Editing a minibinder against a Pseudomonas chemotaxis protein

The target was a methyl-accepting chemotaxis protein from the Pseudomonas syringae group, possibly just one domain of it. Its site consisted mostly of loops, which faced the strands of an 85-residue minibinder.

Target sequence: MQASVNELTELGQGMCFDVRGQRLADLSLNLIEIIDRNLYELTCDVRWWATDASLVDVLTTPTAQNRAHSSERLGVILDSYTVYLDIWVADMNGLVIASGRPDTFGNVIGANVTDAPWFKQAVRHSSGDQYFAGEVAVEPLLNGSQTCAFSAAVRRDAGKHLPVIGVIGIFFDWKNQSDSVIQGVRLSDEERARTRVMMVDADHKVIASSDAQSPLGQSIDVQINAGQATGYSTLPNNNIQGYSMTPGFETYPGMGWLGVIEQRLP

Starting binder: MVELYQFSVKDDKGNKYRVMLRIFEQDGKIKYAMAVRKLKDDGKWSSPLPFEGEYDENLTPKEQAKKVLREEMGLENFDIELSPI

At the outset, the binder's Leu4, Arg22, Phe24, Gln26, Ala33 and Ala35 lay along the target loop from Pro247 to Pro253. All structures and outcomes here came from computation, and none from experiment. Each step applied one or more edits to the running best, the most favored binder up to that point.

1. R37H replaced a strand arginine that hydrogen-bonded to the backbone of target Met255. Bearing this substitution, the binder was predicted to bind far more strongly, and it became the running best. His37 kept the bond, while binder Trp45 gained contacts with target Ala202 and Asp203, and binder Pro84 with target Ala226. The benefit may therefore have been indirect.

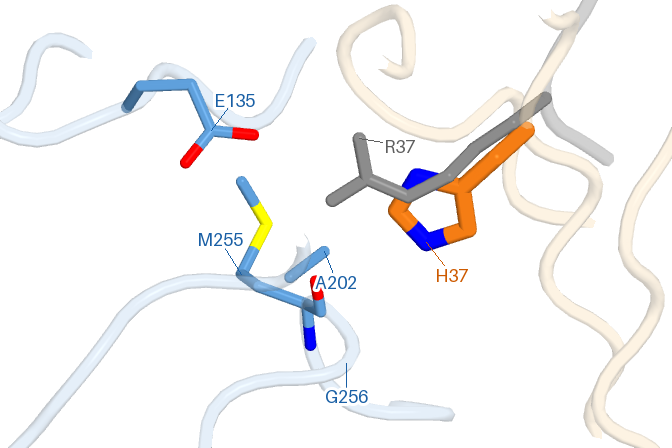
R37H is shown near target Glu135, Ala202, Met255 and Gly256, with the old side chain gray, the new one orange and target residues blue. Only one of the repeated predictions is pictured each time, with dashes for its possible hydrogen bonds; the text goes by what most predictions agree on, which may be fewer bonds.

2. P84T changed a loop proline that rested on target Ala226. Predicted binding under P84T was severely impaired, and the edit was dropped. No reliable pose emerged. Proline's rigid ring may have steadied the end of the binder's chain.

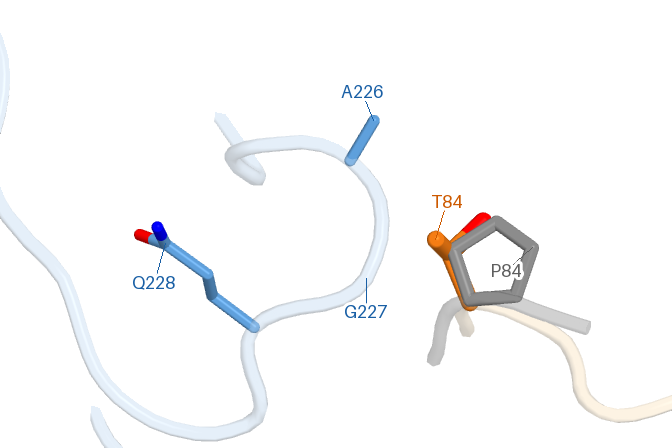
P84T is shown near target Ala226, Gly227 and Gln228.

3. M20H and E52D changed two strand residues. Binder Met20 had touched target Met245, while binder Glu52 had touched target Thr251 and formed a salt bridge with target Arg47. The binder bearing both was predicted to engage the target far more tightly than the running best, and replaced it. His20 and Asp52 kept the packing, but the salt bridge and the hydrogen bond from binder His37 disappeared. These contacts did not explain the gain, and neither edit could be credited alone.

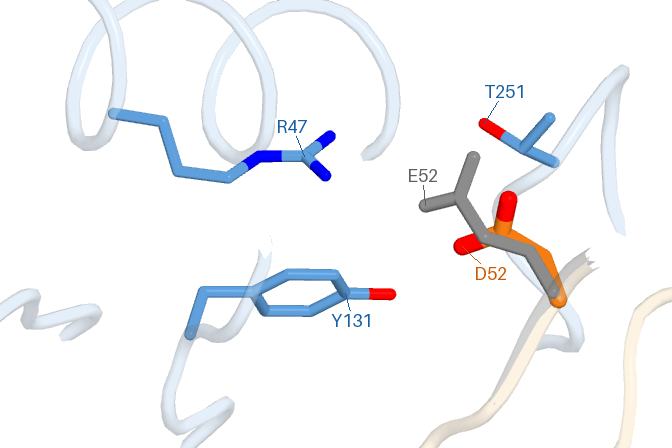
E52D is shown with target Arg47, Tyr131 and Thr251.

4. S47F enlarged a loop serine that only grazed target Phe132, Ala133 and Glu135. Computed affinity, with the running best as reference, decreased sharply, so the serine stayed. The variant could not be placed with confidence. Perhaps this version of the binder could not accommodate the ring.

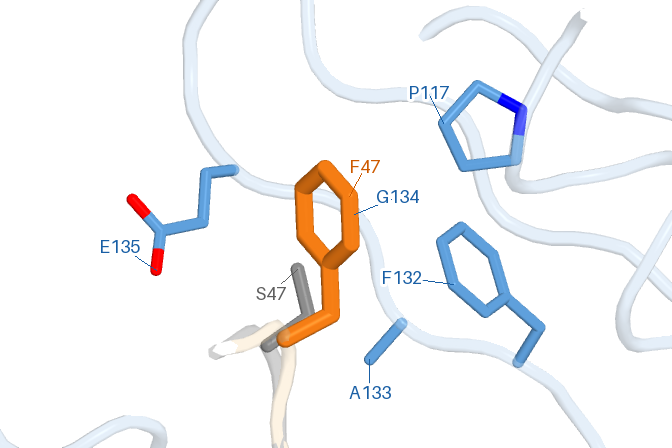
S47F is shown near target Pro117, Phe132 and Glu135.

5. I85W replaced the binder's terminal isoleucine, which lay against target Ala229 and Met245. With I85W in place, the modelled binder appeared to outbind the running best, and the edit was kept. Trp85 held both contacts and added target Gly227 and Gln228, although binder His20 left target Met245. The broad indole ring probably helped by covering more surface.

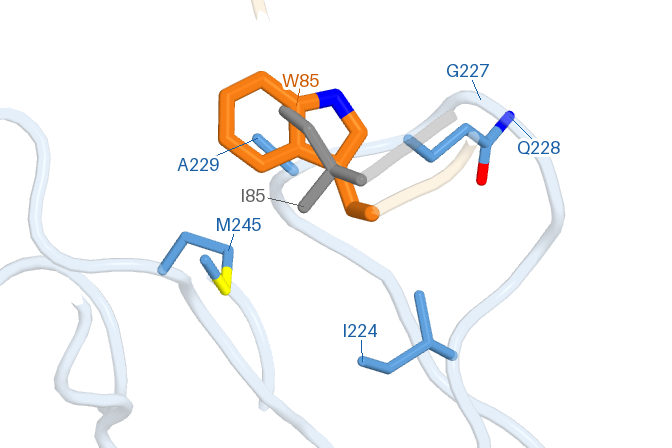
I85W is shown with target Gly227, Gln228, Ala229 and Met245.

6. H37R, S47F and P50F came together. Binder His37 had been only skimming target Ala202, Met255 and Gly256, and binder Ser47 the target loop around Ala133. Pro50, on the binder's fourth strand, had packed against target Tyr131 and Pro253. Bearing these substitutions, the binder was predicted to bind more strongly, and all three were carried forward. Arg37 formed a salt bridge with target Glu135 and a hydrogen bond to the Met255 backbone. Phe47 covered target Pro117, Phe132, Gly134 and Glu135, Phe50 added target Ala133 and Tyr252, and binder Lys44 and Trp45 lost contacts. Since S47F alone had fared badly, its effect seemed to depend on the surrounding sequence.

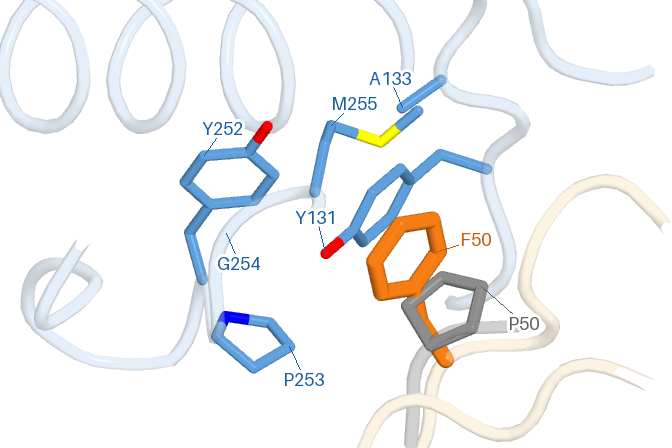
P50F is shown among target Tyr131, Ala133, Tyr252 and Pro253.

7. F24R replaced a strand phenylalanine lying across target Glu250 and Thr251. Modelled binding under F24R was greatly impaired, and the edit was discarded. Arg24 made a salt bridge and a backbone hydrogen bond with target Glu250 but lost Thr251. Polar contacts must compete with water, and these apparently could not make up for the ring's packing.

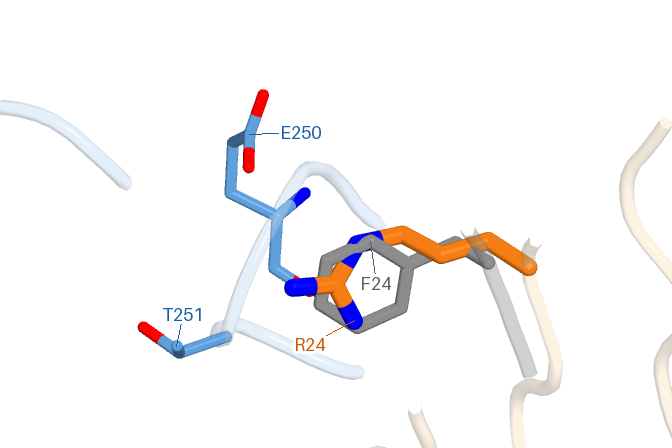
F24R is shown beside target Glu250 and Thr251.

8. H20Q, R22V and D52S altered three strand positions. Binder Arg22 had hydrogen-bonded to the target backbone at Pro247 and Glu250 and leaned on Gly248 and Phe249. Binder His20 had brushed target Gly256, and binder Asp52 had touched target Thr251. The variant was predicted to engage far less tightly than the running best and was set aside. It had no dependable pose, plausibly because valine could not supply arginine's hydrogen bonds, though the other edits may have contributed.

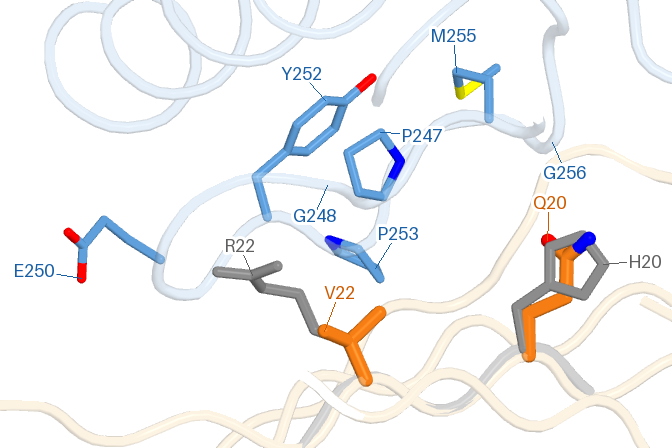
R22V and H20Q are laid onto the earlier design's pose near target Pro247, Glu250 and Gly256.

9. L4K, R22G and K31G changed strand residues that had, respectively, touched target Pro247, gripped the target loop's backbone and grazed target Thr251. Predicted affinity fell far below that of the running best, which stayed. Lys4 retained target Pro247 and bonded to the Pro253 backbone, and binder Met1 reached target Pro247 and Gly248. Neither glycine held a lasting contact. Losing the arginine, or loosening the strands with glycine, probably outweighed the additions.

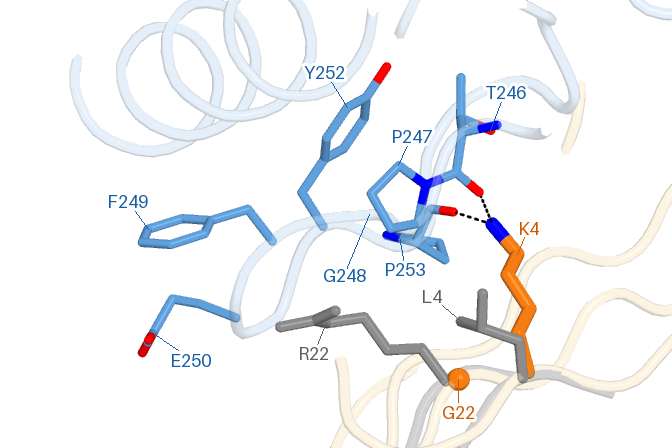
R22G and L4K are shown with target Pro247, Gly248, Glu250 and Pro253.

10. F50Y added a hydroxyl to the binder ring seated among target Tyr131, Ala133, Tyr252 and Pro253. With F50Y in place, the modelled binder appeared to underperform the running best by a wide margin, so phenylalanine stayed. Tyr50 touched the same residues, leaving the loss unexplained by contacts. Its hydroxyl may have been buried without a partner.

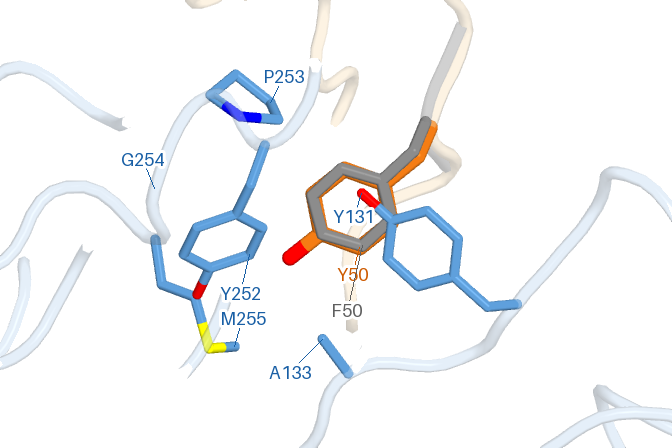
F50Y is shown among target Tyr131, Ala133, Tyr252 and Pro253.

11. H20F and R22A replaced the binder histidine near target Gly256 and the arginine bonded to target Pro247 and Glu250. Bearing these substitutions, the binder was expected to bind less strongly, and neither was kept. Phe20 met target Pro253, while Ala22 scarcely reached target Pro247. The new packing may have only partly offset the missing hydrogen bonds.

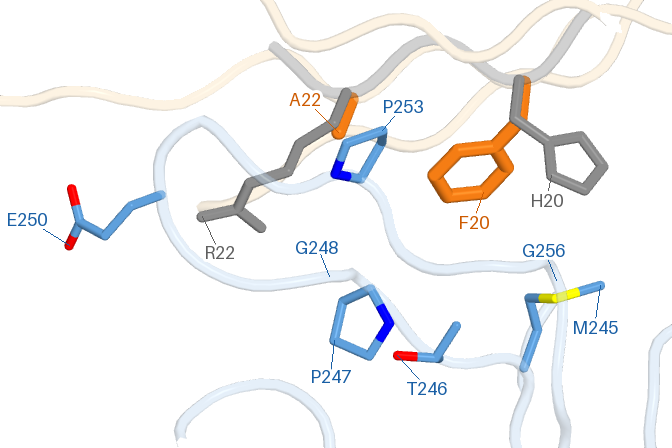
R22A and H20F are shown near target Pro247, Glu250, Pro253 and Gly256.

12. F24N put a small amide in place of the ring covering target Glu250 and Thr251. Computed binding under F24N was impaired, and the running best stood. Asn24 made no consistent contact, again suggesting that this position depended on packing.

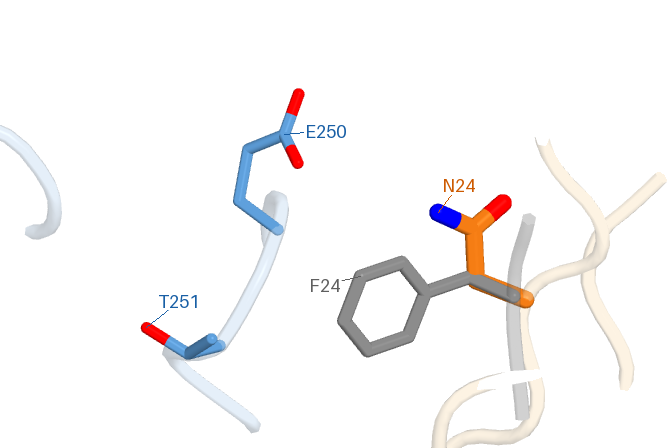
F24N is shown beside target Glu250 and Thr251.

13. L4I and P48L changed a strand leucine touching target Pro247 and a loop proline touching target Met255. The binder bearing them was predicted to engage far less tightly than the running best, and both were dropped. Each new residue kept its contact, Ile4 added target Ala229 and Met245, and binder His20 gained target Met245 and Pro253. However, binder Arg37 lost its backbone bond, and binder Phe47 lost target Pro117 and Phe132. The binder may have shifted toward one side of the site at the other's expense.

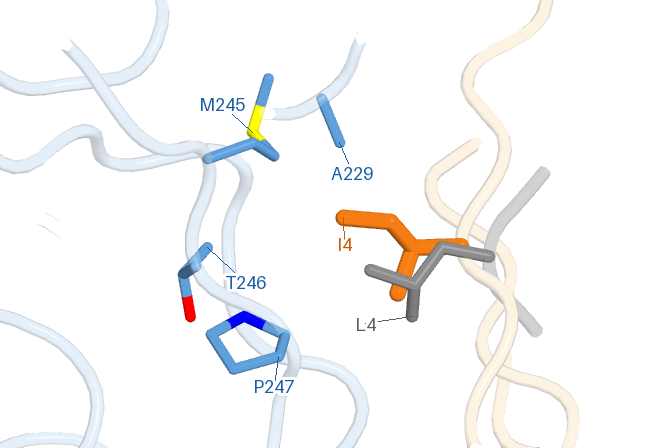
L4I is shown with target Ala229, Met245 and Pro247.

14. R22Y and F50I replaced the arginine holding the target loop's backbone and the ring beside target Tyr131 and Tyr252. Modelled affinity decreased steeply against the running best, which was retained. No trustworthy pose resulted. Lost hydrogen bonds, lost aromatic packing or both could have been responsible.

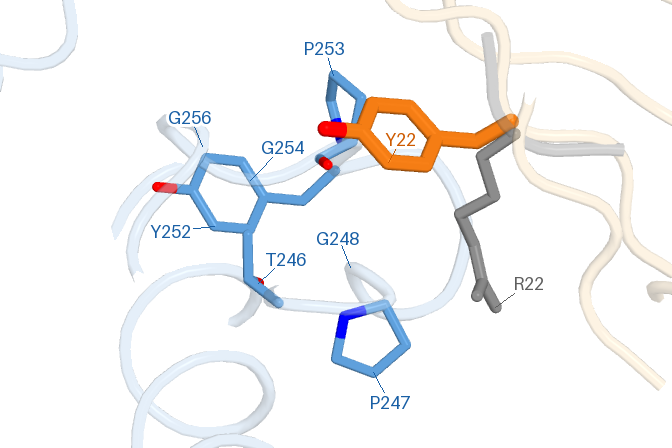
R22Y is laid onto the earlier design's pose near target Pro247, Gly248 and Pro253.

15. A33S and D52T altered two strand residues that touched target Thr251, with the alanine also meeting target Pro253. With both in place, the binder was predicted to underperform the running best, and neither was adopted. The packing persisted, Ser33 bonded to the backbone of target Thr251, and binder Arg22 added packing against target Glu250. The contacts offered no explanation for the decline.

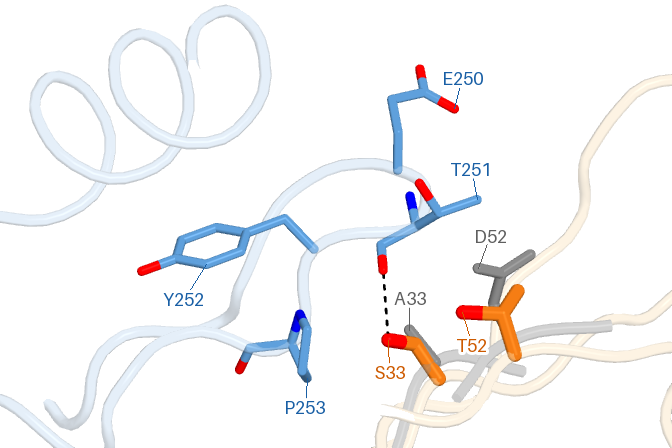
A33S and D52T are shown with target Glu250, Thr251 and Pro253.

16. R22W, F24W and W45L changed two strand residues lining the target loop around Glu250 and a loop tryptophan that brushed target Asp203. Bearing these substitutions, the binder was predicted to bind far less strongly and was discarded. Its placement was uncertain. Two neighboring tryptophans may have crowded the target loop, though no edit was isolated.

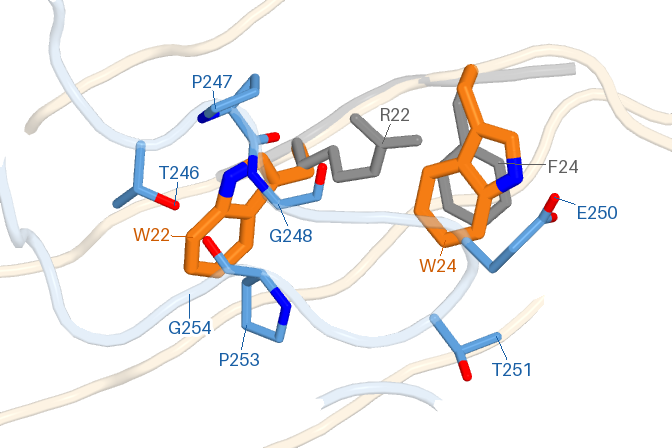
R22W and F24W are laid onto the earlier design's pose near target Pro247, Glu250 and Thr251.

The overall best was the design from step 6, carrying M20H, S47F, P50F, E52D and I85W, with Arg37 restored. Its interface was modelled with confidence, and its predicted binding was far better than the starting binder's.

Final binder: MVELYQFSVKDDKGNKYRVHLRIFEQDGKIKYAMAVRKLKDDGKWSFPLFFDGEYDENLTPKEQAKKVLREEMGLENFDIELSPW

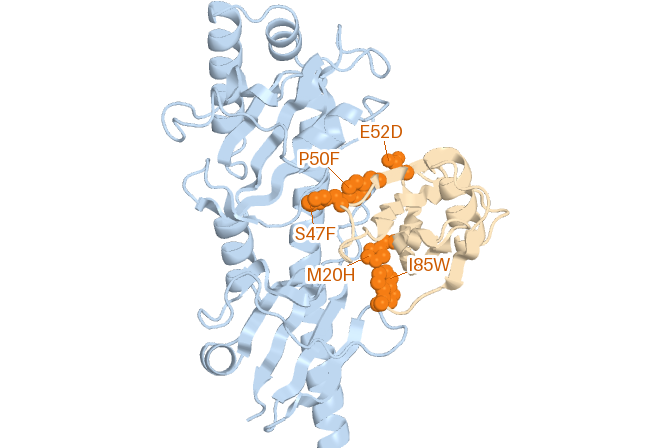
The whole final complex is shown with the target pale blue, the binder pale orange and side chains that differ from the start as orange spheres.

The predictions favored a binder that held the backbone of target Pro247 and Glu250 with Arg22 and covered target Glu250 and Thr251 with Phe24. Binder Leu4, Gln26, Ala33, Ala35, Pro48 and Asp52 completed the contacts along that loop. Around this core they favored aromatic side chains: Trp85 over target Ala229 and Met245, and Phe50 against target Tyr131 and Tyr252. Phe47, beside target Phe132, was favored only when it arrived with Phe50 and with Arg37, which paired with target Glu135.

The predictions disfavored polar replacements for binder Phe24, a hydroxyl on Phe50 and threonine in place of Pro84. Every variant lacking Arg22 also fared worse, although each carried other edits. Extra hydrogen bonds or salt bridges did not by themselves improve predicted binding, particularly when established packing was given up.